User: The target is a ribbon-helix-helix domain-containing protein from Thermoprotei, and the binder is a nanobody.

Target sequence: MKKRFGISISEDKYRVIDELSRKTNTARSLIVEKALEAYITAIKHKAEKHDCCGLIIVKYKKVSEEEITRKINKELVNAETHIHEGEVCVRIAYVKGSSDEIEKTITNLSSLVASVTFVPLD

Starting nanobody: QVQLQESGGGLVQPGGSLRLSCAASGSTFNIDLMGWYRQVPGKERELVATISRGGFTDFADSARGRFTISRGNAKNTVYLQMNNLKPEDTAVYYCWSGNIYFPPDETWGQGTQVTVSS

A model of the two together, with the target as the first chain:
């Protein structure tokens, strides 16, 4: 069942949606709905404490692996990998635990690294 | 868009205190982290302190024990209380905000000067 309502968006975003619709032969409403799925997921994770899982992705340089390891709650980590490309490194940790524990880990990492983000997988 | 407005910088003597404020406006729902960076001319910006939407905090080693960070009632204003200030704390202080969800997004304030000198 679909509902209708009006929205007002910037001209540049409208042009992108219209162009994508033409190039992919995809309805503009479907493109918007897919974008909303990502945003709604973020709302749910922000609105309530819950158990979840996902990826913590860290990009860094000039920071030792040991320093980063000290900022990560090891009890959350089920798997991880490290990728090194020149002076930039990426550490990816699959974590499982409470949303509060994950948020605290992100906060601790943000004091040390240039970029940290969380990708929910639940 | 998020806009960040800093205030509270100024001149202070060594050992003194200052409180910086940063108010976020606009699309603030996407702000998961707020914090402060500082920059001495000719050097890279360095993190001072961060605070999450949930209230978790962390600090750079140079600030730990002397500075505190807190959120206002609406959670879109953050404060940096700087105590026992030293000449090496002299810098332009920038408010920063970011999200923790992909895609990453961040916003910087215009900066406020803090000068610690006799």
């Amino acid at each position: 069942m679909k509902k209708r309502f009006g929205i007002s968006i910037s001209e540049d975003k409208y042009r992108v949606i219209d162009e994508l619709s033409r190039k992919t032969n995809t309805a503009r409403s479907l493109i918007v709905e897919k974008a909303l799925e990502a945003y709604i997921t973020a709302i749910k994770h922000k609105a309530e404490k819950h158990d979840c899982c996902g990826l913590i992705i860290v990009k860094y340089k000039k920071v030792s692996e040991e320093e980063i390891t000290r900022k990560i709650n090891k009890e959350l980590v089920n798997a991880e990998t490290h990728i090194h490309e020149g002076e930039v490194c990426v550490r990816i940790a699959y974590v499982k635990g409470s949303s509060d524990e994950i948020e605290k880990t992100i906060t601790n990492l943000s004091s040390l690294v240039a970029s940290v983000t969380f990708v929910p997988l639940d | 868009q998020v806009q960040l407005q800093e205030s509270g910088g100024g001149l202070v003597q060594p050992g003194g205190s200052l409180r910086l404020s940063c108010a976020a406006s606009g699309s603030t729902f996407n702000i998961d982290l707020m914090g402060w960076y500082r920059q001495v001319p000719g050097k890279e910006r360095e993190l001072v302190a961060t605070i999450s939407r949930g209230g978790f905090t962390d600090f750079a080693d140079s600030a730990r024990g002397r500075f505190t960070i807190s959120r206002g009632n609406a959670k879109n204003t953050v404060y940096l209380q700087m105590n026992n200030l030293k000449p090496e704390d002299t810098a332009v202080y920038y408010c920063w905000s970011g999200n923790i969800y992909f895609p990453p997004d961040e916003t910087w304030g215009q900066g406020t000067q803090v000068t610690v000198s006799s």

Where do they meet?

Model: The site spans the target's S115–P120 strand and helical surfaces around Y39–K46, K71 and D100–S111. Every structure and binding outcome here is computed rather than measured. Numbering is sequential along each chain, and each mutant is compared with the best design so far, the parent sequence.

User: How does I100Y affect the starting binder?

Model: It probably outperforms it, and becomes the parent sequence. This CDR3 residue keeps its packing against target I106 and its backbone pairing with F118, loses a hydrogen bond to T117, and adds packing against F118. Binder F102 also settles against target T117. The gain may reflect how the loop sits rather than the ring itself.

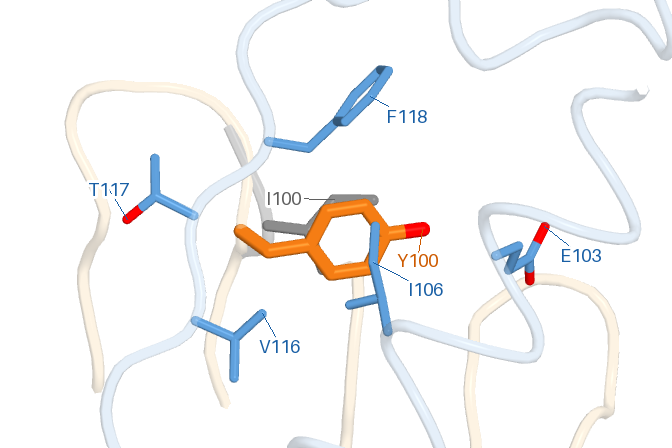
I100Y is shown with the old side chain gray, the new one orange, and target residues including I106, T117 and F118 blue. In every panel, a dashed line is a polar contact in that particular model; the text goes by what most predictions agree on, which may be fewer bonds.

User: Where does R53K stand relative to the parent sequence?

Model: Far behind, in the prediction. The CDR2 arginine lies near the similarly charged target K46, and the lysine mutant cannot be placed reliably. Both side chains are positive, and the contacts do not explain the loss.

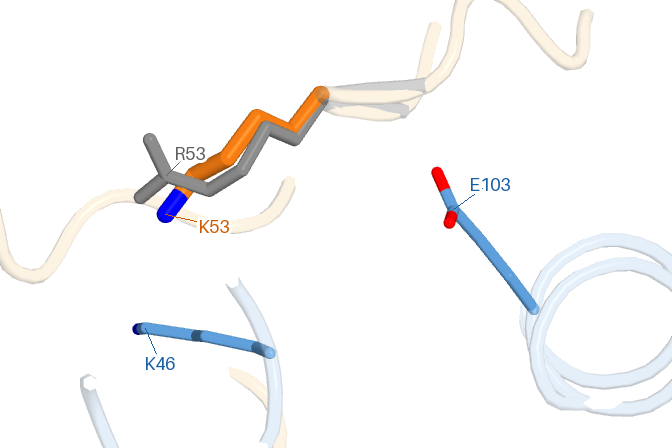
R53K is laid onto the parent's pose beside target K46 and E103.

User: What does R53Q do to the bound state?

Model: Its predicted stability is about the same. Glutamine removes the positive charge near target K46 and only grazes E103, suggesting that the repulsion costs little.

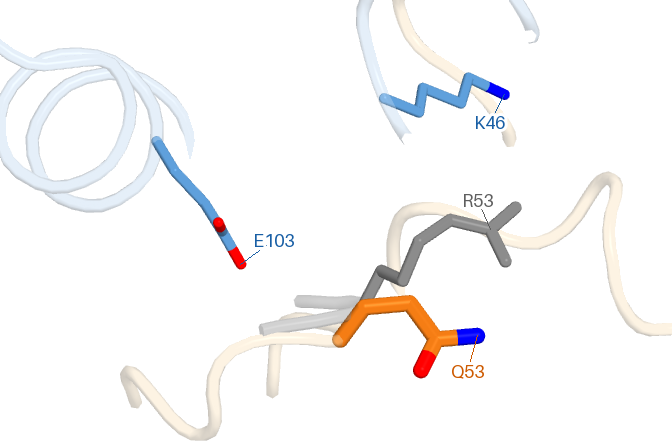
R53Q is shown with target K46 and E103.

User: Describe how the T50L mutant binds.

Model: It is predicted to bind more tightly, and is carried forward. Threonine in CDR2 hardly reaches target T107, S110 and S111, whereas leucine rests against both serines, plausibly filling spare room beside the helix. Binder F102 also gains backbone pairing with target F118.

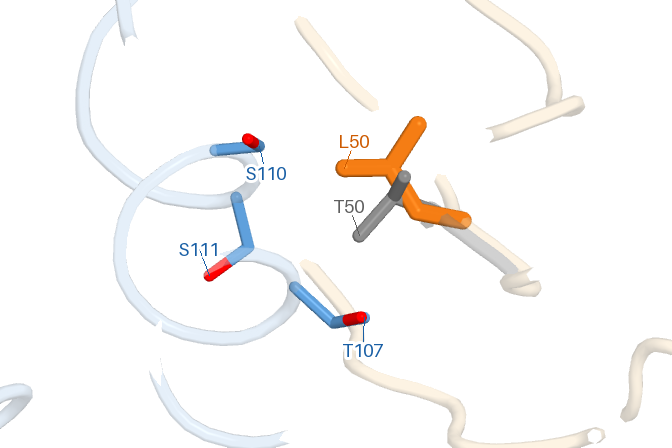
T50L is shown with target T107, S110 and S111.

User: What is the impact of F102Y on binding strength?

Model: Computed strength is essentially unaffected. Phenylalanine in CDR3 lies against target T117 and pairs with the F118 backbone. Tyrosine only brushes both, at no evident cost.

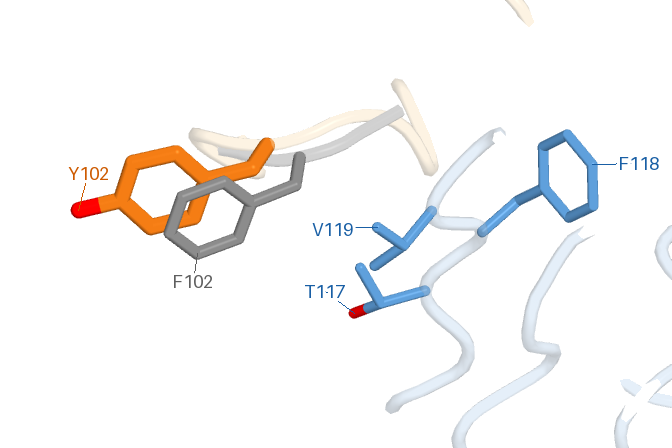
F102Y is shown with target T117, F118 and V119.

User: Evaluate L33R.

Model: It probably underperforms the parent sequence by a wide margin. This CDR1 position trades packing on target T107 for packing and a hydrogen bond at S110. Binder R53 gains contact with target K46, but binder L50 loses target S111. A long, charged side chain may fit poorly where leucine sits.

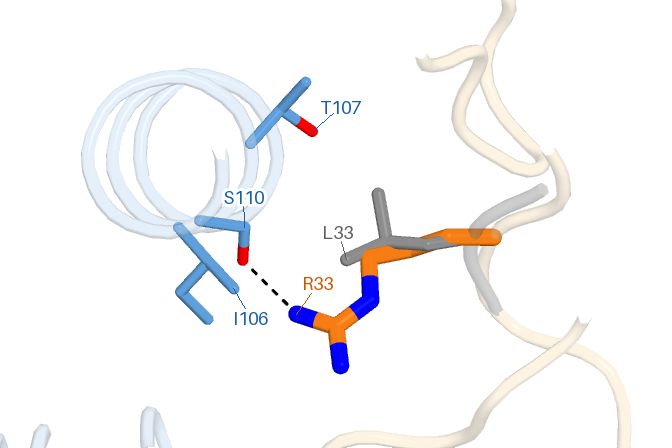
L33R is shown with target I106, T107 and S110.

User: Where does N30Y+Y100H+Y101G stand?

Model: It is predicted to fall far behind. Position 30 in CDR1 keeps its contacts with target Y39. Histidine retains target I106 and the F118 backbone pairing, trading F118 packing for V116, T117 and a hydrogen bond to S110. Glycine, however, removes a CDR3 ring that touches target A42, H45, K46, F118 and P120, and binder F102 loses its backbone pairing. The missing ring is a plausible cause, though it is not isolated.

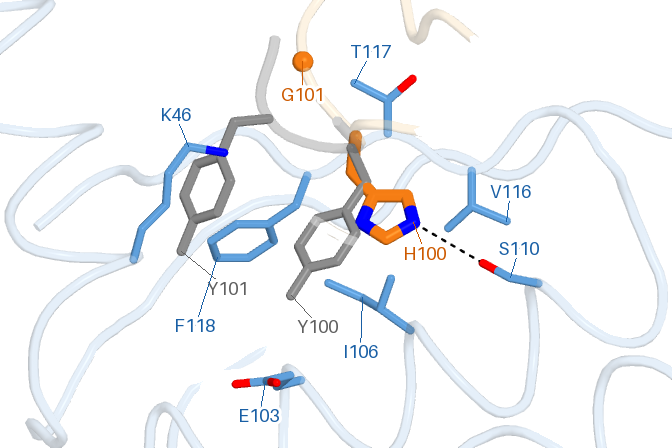
Y100H+Y101G is shown with target residues including K46, I106, S110 and F118.

User: How does F29L affect the bound state?

Model: Its modelled stability hardly changes. The CDR1 phenylalanine leans on target Y39 and I43, while leucine only skims them and K46. Binder Y101 also loses target A42, so these contacts appear dispensable.

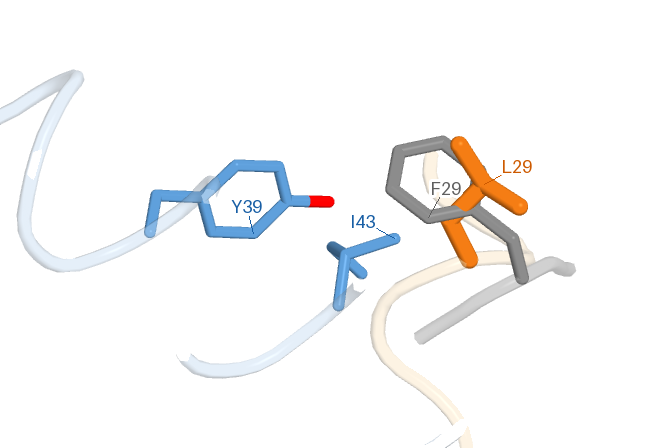
F29L is shown with target Y39 and I43.

User: How does the T57N mutant bind?

Model: It is expected to bind much as the parent sequence does. Either CDR2 side chain scarcely reaches target T107 and N108, so there is probably little to gain or lose.

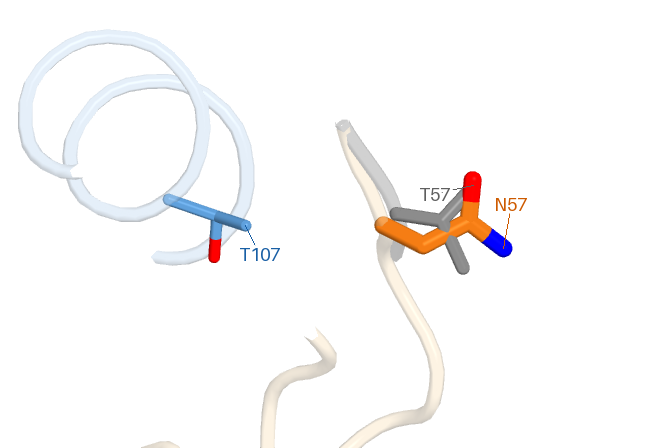
T57N is shown with target T107.

User: Identify the impact of Y100N on binding strength.

Model: Predicted strength stays about the same. Asparagine loses packing against target F118 but keeps the backbone pairing and the I106 contact. A new hydrogen bond to the target V116 backbone may compensate, so a ring seems optional here.

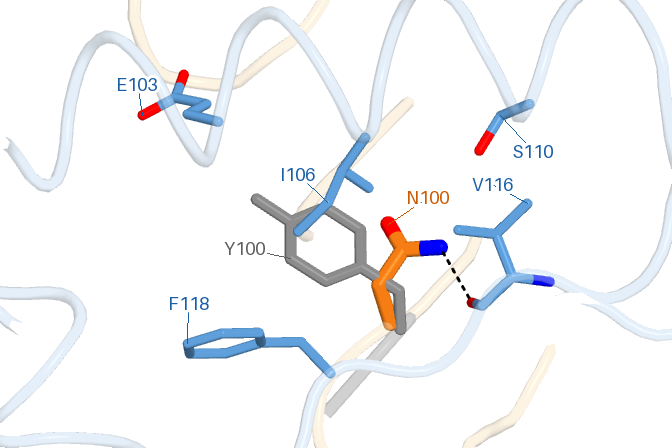
Y100N is shown with target residues including I106, V116 and F118.

User: How does Y101K affect the binder?

Model: It probably does far worse, with no dependable bound arrangement. Tyrosine hydrogen-bonds to target H45 and nestles among A42, K46, F118 and P120. Lysine presumably cannot replace that broad surface, and would bring positive charge near target K46.

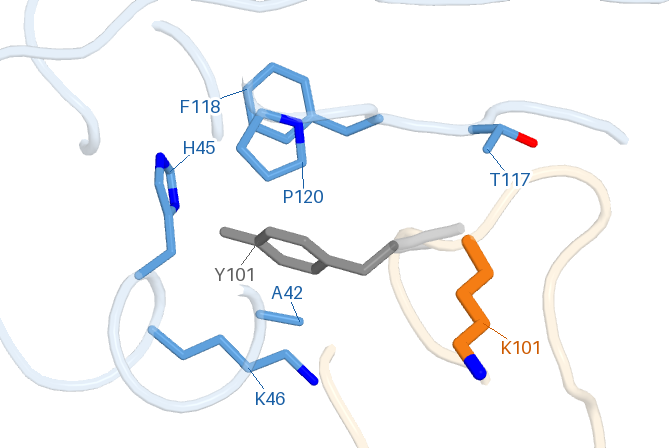
Y101K is laid onto the parent's pose among target residues including H45, K46, F118 and P120.

User: Where does F29Y+R53N+F102D stand?

Model: Far behind, with no convincing complex predicted. The replacements alter the ring against target Y39 and I43, the charge near K46, and the ring against T117. Aspartate may suit that last spot poorly, but the three effects cannot be separated.

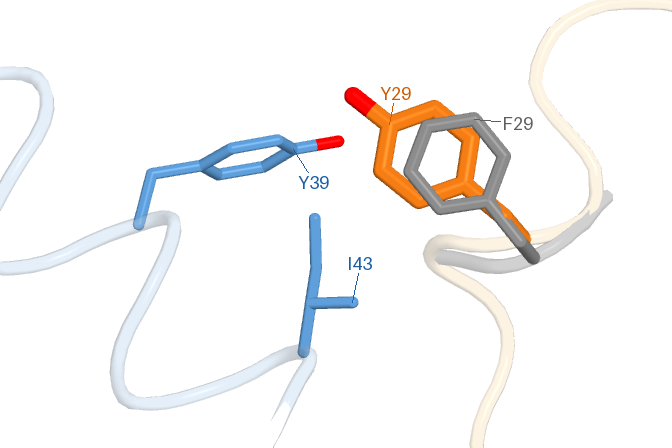
F29Y is laid onto the parent's pose beside target Y39 and I43.

User: How would you characterise the effect of N30D+G98K+F102Y on the bound state?

Model: It is predicted to be stabilised, and this mutant becomes the parent sequence. In CDR3, glycine has no steady contact, whereas lysine hydrogen-bonds to the backbone of target A114 and V116, whose carbonyl oxygens would suit its amino group. Aspartate preserves the contacts with target Y39, and tyrosine adds V119 packing while keeping T117 and the F118 pairing. Binder L50 gains target T107, and binder Y101 loses target A42. Lysine is an appealing explanation, but the credit belongs to the combination.

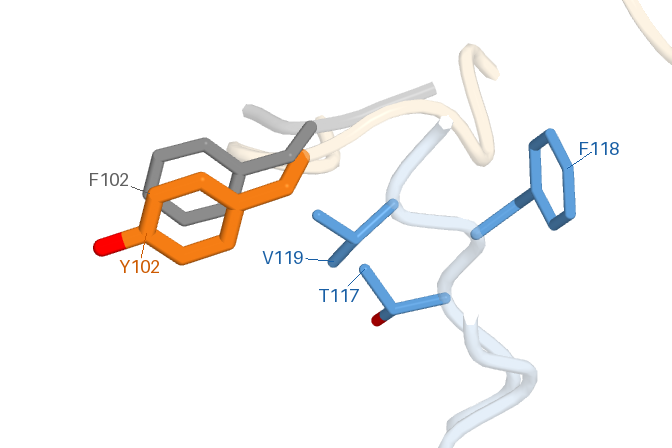
F102Y is shown with target T117, F118 and V119.

User: Describe how the Y100D mutant binds.

Model: Far more weakly, by prediction, and without a reliable placement. The ring against target I106 and F118 is gone, but neutral asparagine is tolerated in the previous parent sequence. That points to the negative charge, perhaps through burial or repulsion from target E103.

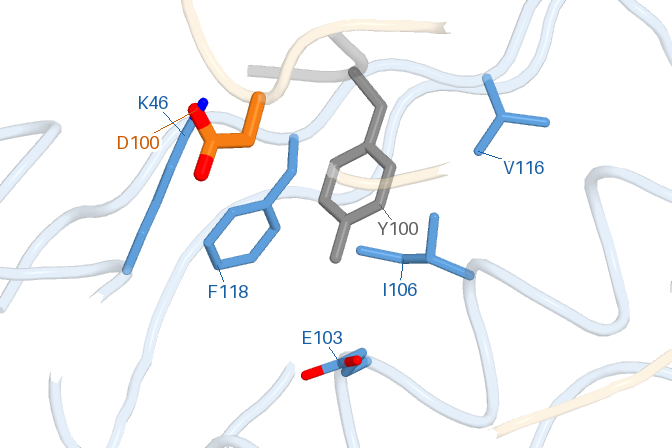
Y100D is laid onto the parent's pose near target residues including E103, I106 and F118.

User: What does F29E+N99F+Y100E do to binding strength?

Model: Predicted strength drops sharply, and no trustworthy pose emerges. In the parent sequence, the F29 backbone and CDR3's N99 both hydrogen-bond to target K46, while binder Y100 covers target I106 and F118. An acid at 100 again looks unfavorable, though the other replacements may contribute.

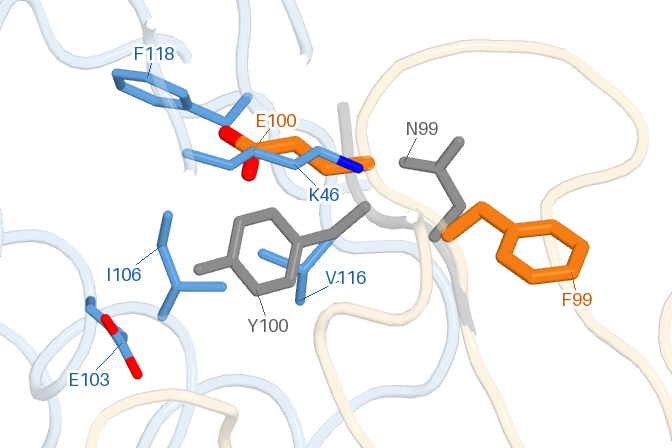
N99F+Y100E is laid onto the parent's pose near target residues including K46, E103 and F118.

User: Evaluate D58N+K98Q+Y102F.

Model: It probably underperforms the parent sequence. In CDR2, asparagine gives up a salt bridge to target K71 and a hydrogen bond to S111, bonding to N108 instead. Glutamine loses the bonds to target A114 and V116, while phenylalanine keeps tyrosine's contacts. Binder L50 loses target T107, and framework R64 no longer lies near target K71. The lost polar links may explain the decline, although none is isolated.

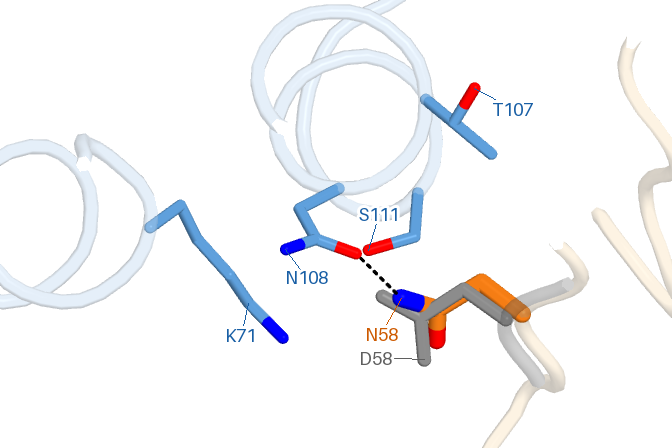
D58N is shown with target K71, T107, N108 and S111.

User: Where does G54H stand?

Model: About level in the prediction, so it is not kept. This CDR2 position retains its backbone hydrogen bond to target E103, and histidine adds packing and another bond there. The backbones of binder D30 and R53 gain bonds to target K46 and E103, respectively. Why these additions bring no benefit is unclear.

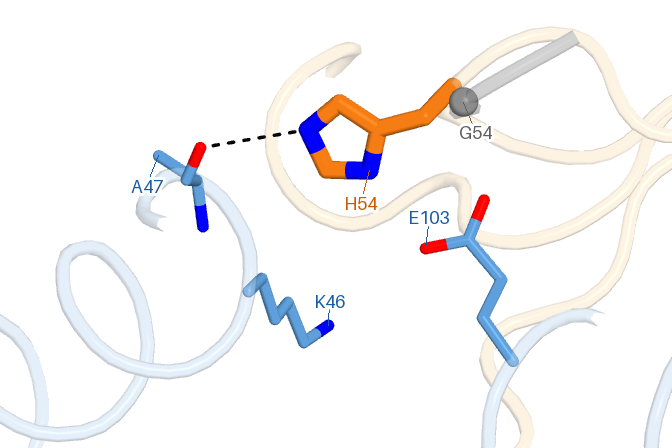
G54H is shown with target K46, A47 and E103.

User: Which design is best overall?

Model: The one carrying N30D+T50L+G98K+I100Y+F102Y. It is predicted to bind far better than the start, with a confidently modelled interface.

Final sequence: QVQLQESGGGLVQPGGSLRLSCAASGSTFDIDLMGWYRQVPGKERELVALISRGGFTDFADSARGRFTISRGNAKNTVYLQMNNLKPEDTAVYYCWSKNYYYPPDETWGQGTQVTVSS

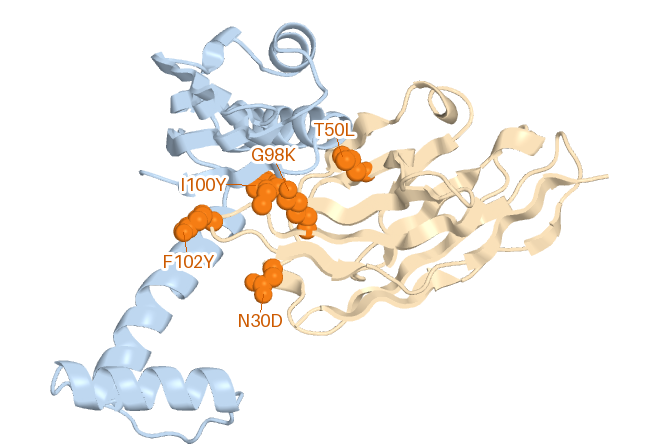
The final complex has the target pale blue, the binder pale orange, and side chains that differ from the start as orange spheres.

User: What does this target want from a binder?

Model: The predictions favor a CDR3 whose backbone pairs with target F118 through binder positions 100 and 102. Tyrosine or asparagine suits 100, either phenylalanine or tyrosine serves at 102, and binder Y101 spans target H45, K46, F118 and P120. Lysine at binder 98 reaches the target backbone, though its support comes only from combined replacements.

Along the target's T107–S111 helical surface, they favor leucines at binder 33 and 50. The best design also keeps binder F56 against that helix, binder S52 bonded to target E103, and binder D32 and D58 paired with target K46 and K71, although none of these is varied alone.

Binder positions 29, 54 and 57 tolerate the single replacements tried, without gain. The predictions argue against acids at 100, losing the ring at 101, arginine at 33 and lysine at 53.